Q: The target is a DUF3000 domain-containing protein from Mycobacteriales: MTSSGAPSEPADFRAAVESLHAARIRREIEVGPIRPPQRLAPYSYAVGAEVRPADDLDPAAEVPDDAQGSAFGRLILLHDPAGQDAWNGTMRLVAYIQAEVEAALAMDPLLPEVAWSWLSDALGVPVGATATAPDAGSPVEVTALGGTVTSTTSVRYGDIAGPPRAHQLELRASWTAITGDGLGAHLEAFCDVLGSAAGLPPVGVTELGSA

The starting design, a 94-residue minibinder, is: GRIAMVLFFVLSNGEVTQPFVFSEDDYDDDELDEIEYDVFDIFYAYILDGPGPEGVAKTKAVVDETNLDEDTKQRIKDNLDDPDAYMDIEDPRR

Where do they meet?

A: The site spans target strands carrying R74, I76, V94, Y96 and R172, and a loop that includes R35 through L40. The binder lays helix 1 across it, with further contacts from strand 1 and around helix 2. All structures and binding effects here are computed, not measured.

Q: Take the start as the current lead. Claim: its N13S mutant is a better binder. Agree or disagree?

A: Disagree; predicted binding is about equal. Neither asparagine nor serine makes lasting contact with the target from this binder loop, and N13 stays.

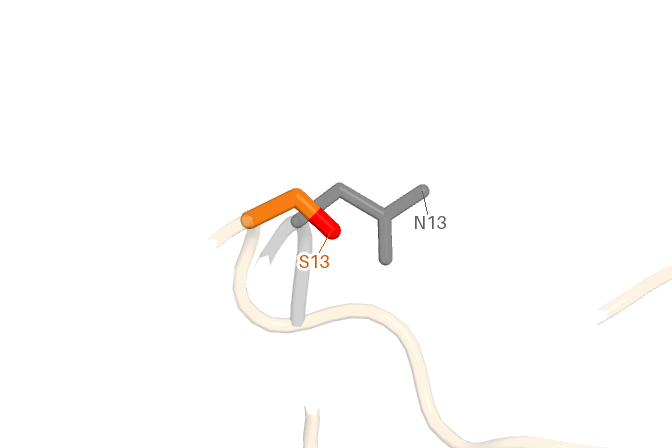
N13S is shown with the old side chain gray and the new one orange; target residues, otherwise blue, are too distant to appear. These views use one predicted model apiece and draw its polar contacts as dashes; only those that persist from model to model count as bonds in the text.

Q: How would you describe the impact of E65I?

A: Strongly negative, most likely. E65, in binder helix 2, only grazes target R39, yet the mutant cannot be placed reliably on the target. That contact hardly explains the loss, though a greasy, beta-branched residue may suit this helical position poorly.

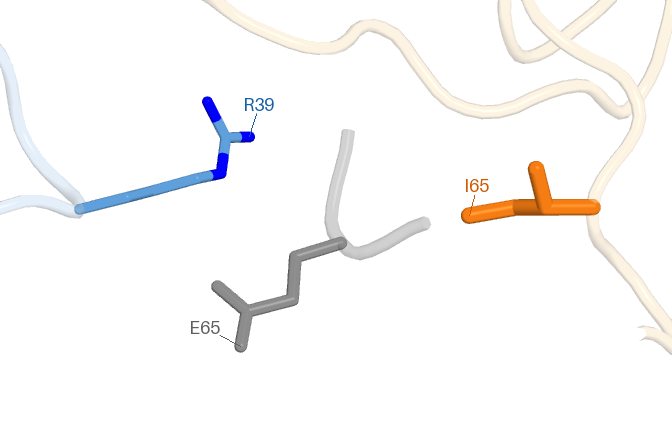
E65I is overlaid on the earlier pose, beside target R39.

Q: Does Y37F enhance binding?

A: No, predicted binding is essentially unaltered, so Y37 remains. Either ring rests against target R35 from helix 1, suggesting that the hydroxyl adds little in this design.

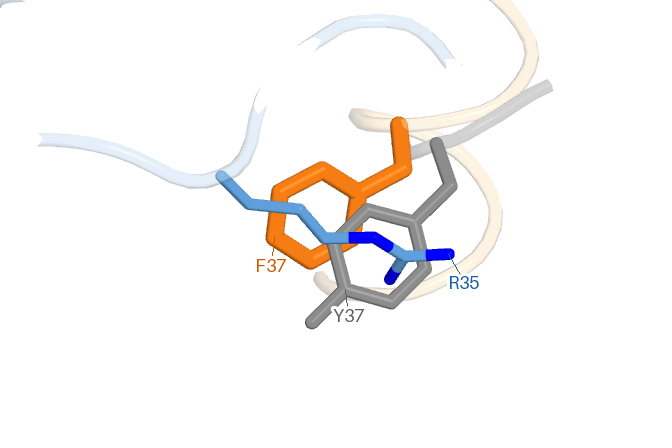
Y37F is shown with target R35.

Q: Does F40W raise, lower or preserve binding?

A: It raises predicted binding, and this mutant becomes the current lead. In helix 1, phenylalanine meets only target R74, while tryptophan also reaches F72 and Y96. The broader ring probably covers this aromatic and arginine patch better. Nearby, binder Y44 gains target L40, binder I47 replaces F43 against target Y96, and binder D41 loses its hydrogen bond to the target Q38 backbone.

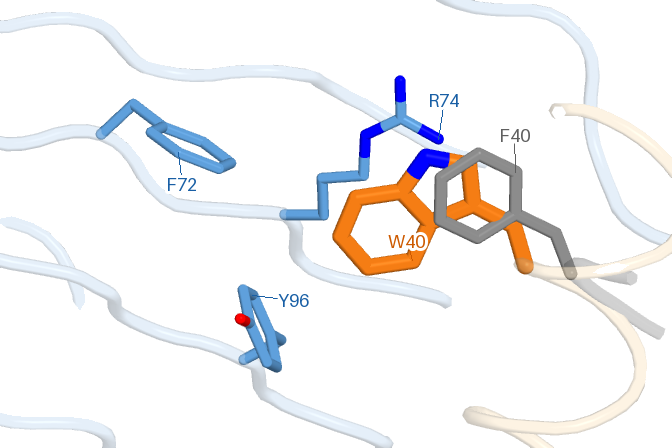
F40W is shown with target F72, R74 and Y96.

Q: Does F43Q make this a better binder?

A: No, it is predicted to be a far worse one. F43 in helix 1 lies against target R172, and with glutamine no dependable binding arrangement emerges. A flexible amide is probably a poor substitute for a flat ring beside arginine.

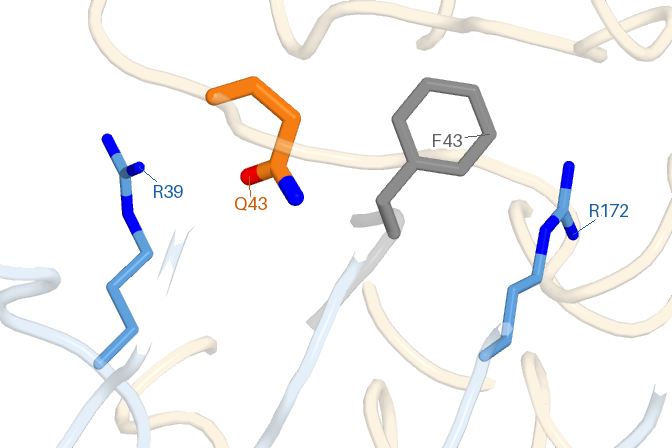
F43Q is overlaid on the earlier pose, with target R39 and R172.

Q: Assume I47W is introduced. Is binding predicted to drop?

A: Yes, sharply. I47 in helix 1 nestles among target V94, Y96, R172 and A173, and its backbone hydrogen-bonds to S174. Tryptophan keeps only V94 and R172. The binder shifts, and although new contacts form, its F8 loses hold and its D88 nears the like-charged target E170. The ring seems too bulky for this spot.

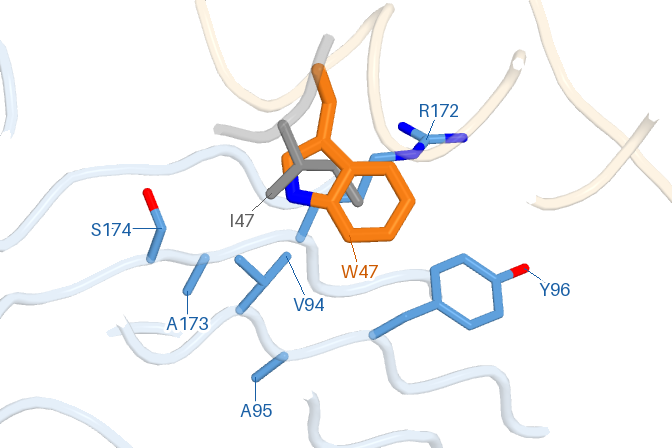
I47W is shown with target V94, Y96, R172, A173 and S174.

Q: Claim: E65R binds better than the current lead. Agree or disagree?

A: Disagree; it is computed to be about equal and is not kept. Both residues hydrogen-bond through their backbone to target R39, and arginine adds a bond to the R39 backbone. Taken with E65I, this suggests that a long polar side chain matters more than its charge.

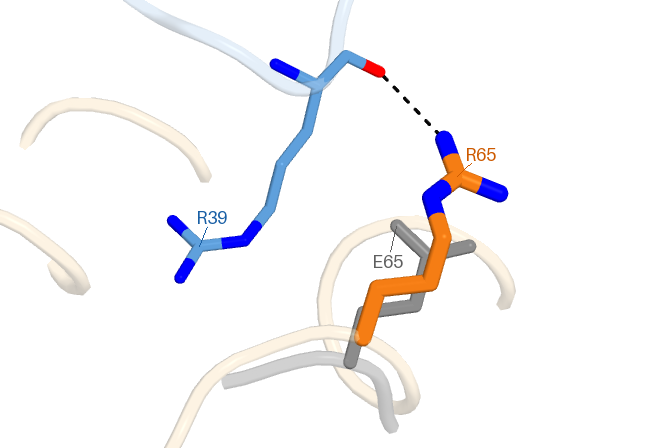
E65R is shown with target R39.

Q: What impact does D41G have?

A: Negligible, most likely, and the current lead stands. In helix 1, aspartate touches target P37 and forms a salt bridge with R39, whereas glycine merely brushes L40. Binder D38 also loses its bridge to R39, but binder E65 gains one, which may compensate.

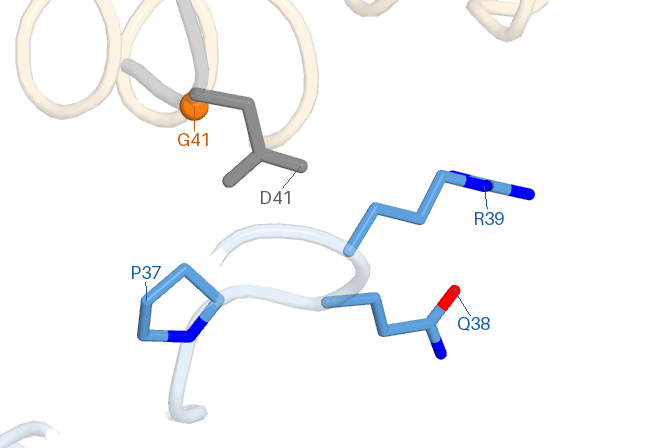
D41G is shown with target P37, Q38 and R39.

Q: Does D41E enhance binding?

A: Yes, it enhances predicted binding and joins F40W in the current lead. Glutamate keeps the target P37 contact and R39 salt bridge, adds packing against R39 and L40, and hydrogen-bonds to the backbones of Q38 and R39. Binder Y37 also gains target P36. The charge is unchanged, so the extra reach into the loop probably accounts for the gain.

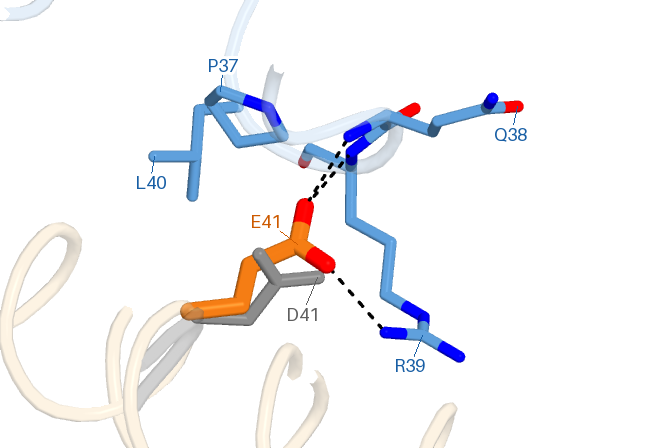
D41E is shown with target P37, Q38, R39 and L40.

Q: Does Y44L raise, lower or preserve binding?

A: It lowers modelled binding. From helix 1, Y44 spans target P37, L40, R74, I76 and V94 and hydrogen-bonds to R74. Leucine retains just P37 and I76, and seems too short to fill the space between loop and strands.

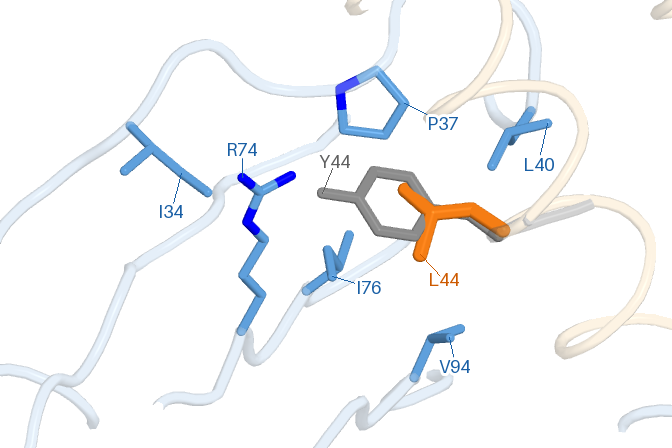
Y44L is shown with target P37, L40, R74, I76 and V94.

Q: Does L48F make this a better binder?

A: No, the prediction is much worse. Both side chains contact target L78, W87, R92 and V94 from helix 1, though binder E41 loses target L40. The contacts do not explain so large a drop; the rigid ring may fit the pocket badly.

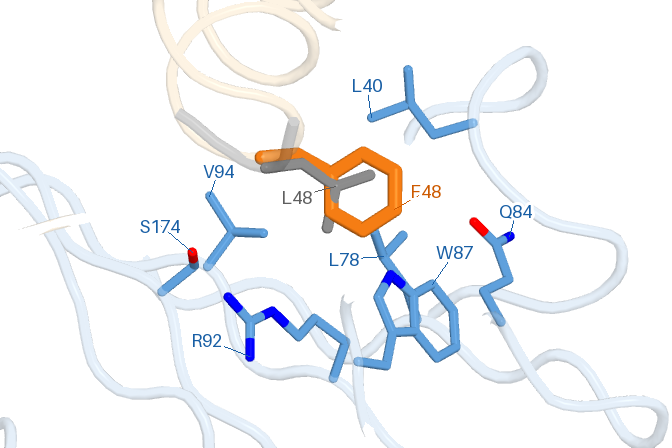
L48F is shown with target L78, W87, R92 and V94.

Q: Suppose F8I is introduced. Is binding predicted to drop?

A: No, it is predicted to stay level, and F8 is retained. In strand 1, F8 touches target T150, E170 and R172, with a backbone hydrogen bond to R172, while isoleucine holds no lasting contact. New contacts from binder T66 to target R39 and binder Y86 to target R172 may offset the loss.

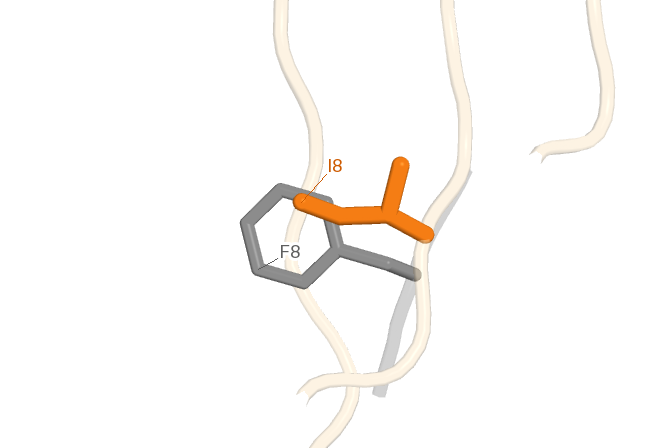
F8I is shown with the old binder overlaid on the new pose and no target residue near enough to draw.

Q: Claim: Y44M is a better binder than the current lead. Agree or disagree?

A: Disagree; it is expected to bind worse. Methionine keeps only target I76 and V94. As with leucine, the hydrogen bond to target R74 disappears and binder Y37 loses target P36, so hydrophobicity alone seems insufficient.

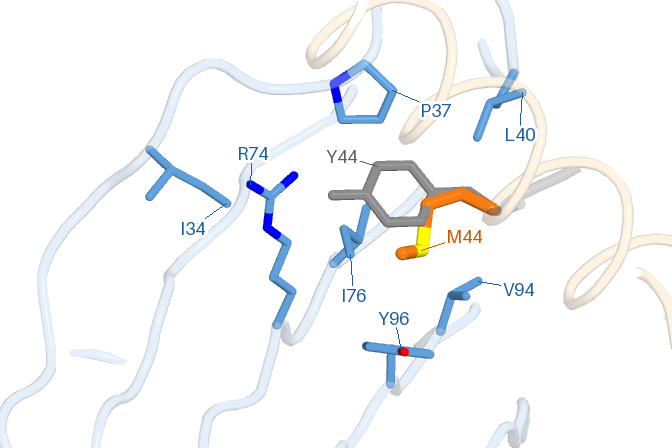
Y44M is shown with target P37, L40, R74, I76 and V94.

Q: How would you describe the impact of W40D?

A: Negative, most likely. Aspartate forms a salt bridge with target R74 but gives up tryptophan's packing against F72, R74 and Y96. An ion pair apparently cannot replace that broad coverage.

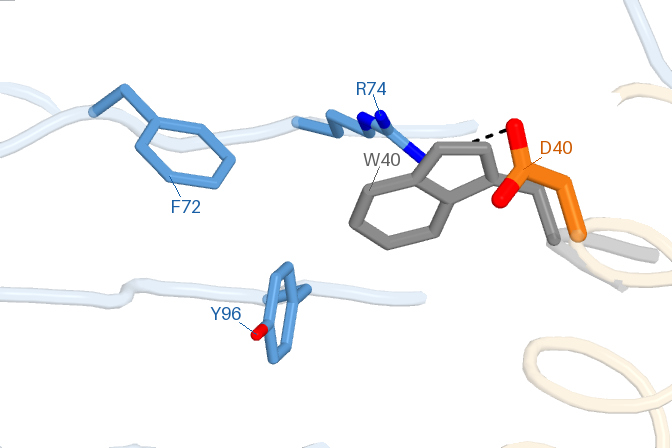
W40D is shown with target F72, R74 and Y96.

Q: Does A45Y enhance binding?

A: No, it greatly reduces predicted binding. A45 in helix 1 scarcely reaches target L40, while tyrosine lies against it. Added contact does not explain the loss, but crowding beside the loop might.

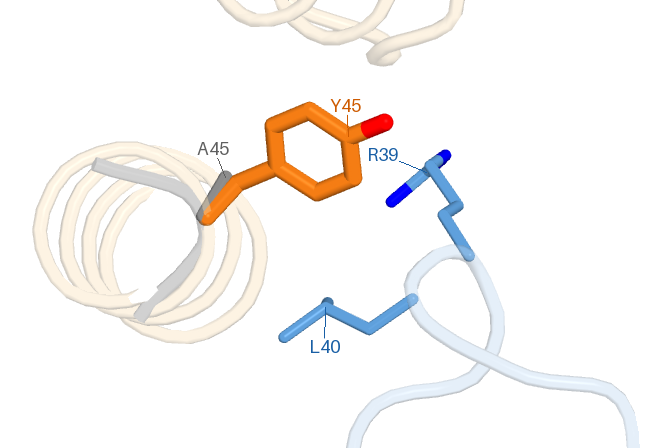
A45Y is shown with target R39 and L40.

Q: Does Y37V raise, lower or preserve binding?

A: It lowers computed binding. In the current lead, Y37 rests on target R35 and P36 and hydrogen-bonds to the backbones of P36 and Q38. Valine keeps only R35, and a new salt bridge from binder E36 to target R74 does not rescue it. Since phenylalanine is tolerated in the starting design, the missing ring may be the main cost.

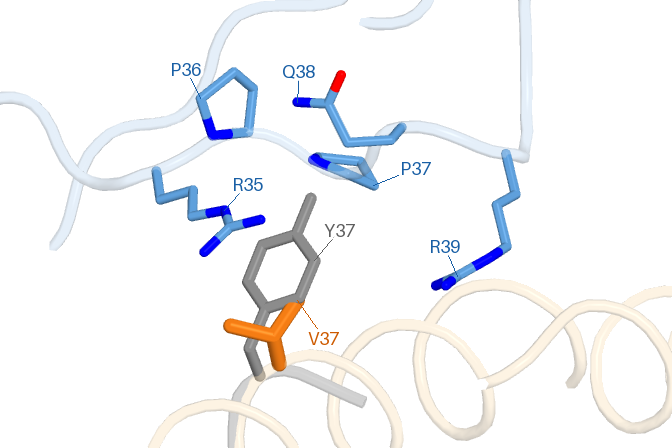
Y37V is shown with target R35, P36 and Q38.

Q: Does D88H make this a better binder?

A: Yes, it is predicted to, and the mutation joins the current lead. In binder strand 3, aspartate has no stable target contact, whereas histidine hydrogen-bonds to target R172. Removing a negative charge near target E170 may also help.

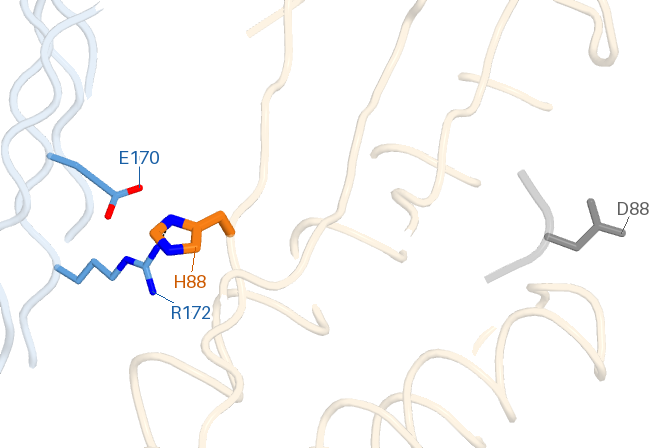
D88H is shown with target E170 and R172, the old binder overlaid on the new pose.

Q: Assume E36W is introduced. Is binding predicted to drop?

A: No, it is predicted to hold level, so E36 stays. Glutamate in helix 1 skims target R74, while tryptophan settles against it, and binder R94 gains hydrogen bonds to the target G69 and A71 backbones. These extra contacts bring no clear benefit.

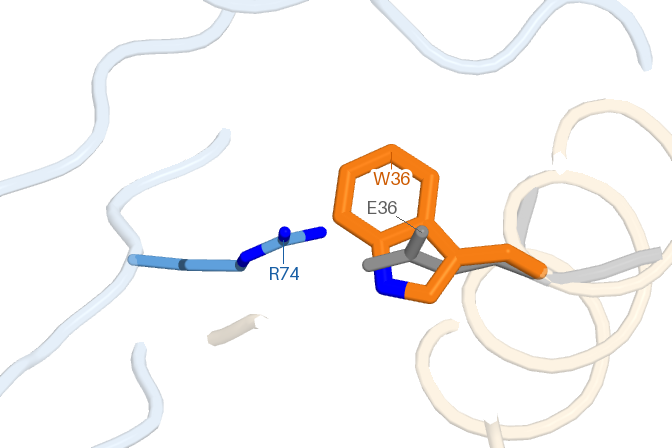
E36W is shown with target R74.

Q: Which design ranks best overall?

A: F40W+D41E+D88H, which is predicted to bind far better than the start and has a confidently modelled interface: GRIAMVLFFVLSNGEVTQPFVFSEDDYDDDELDEIEYDVWEIFYAYILDGPGPEGVAKTKAVVDETNLDEDTKQRIKDNLDDPDAYMHIEDPRR

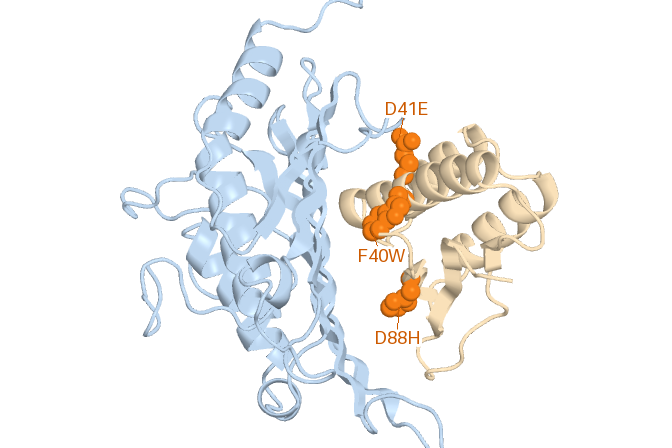
The final complex shows the target in pale blue and the binder in pale orange, with the F40W+D41E+D88H side chains as orange spheres.

Q: What does this target want from a binder?

A: The predictions favor an interface carried by binder helix 1. It presents aromatic rings at 37 against target R35 and at 43 against R172, tryptophan at 40 over F72, R74 and Y96, and tyrosine at 44 between the target's loop and strands. Medium-sized aliphatic side chains, I47 and L48, suit the surface around target V94. Among polar residues, the predictions favor glutamate at 41, long enough to reach the target loop's backbone, and histidine at 88 beside target R172.

They disfavor bulky rings at binder positions 45, 47 and 48, non-aromatic replacements at 37, 40, 43 and 44, and isoleucine at 65, where long side chains of either charge fare alike. Binder positions 8, 13 and 36 tolerate the mutations tried.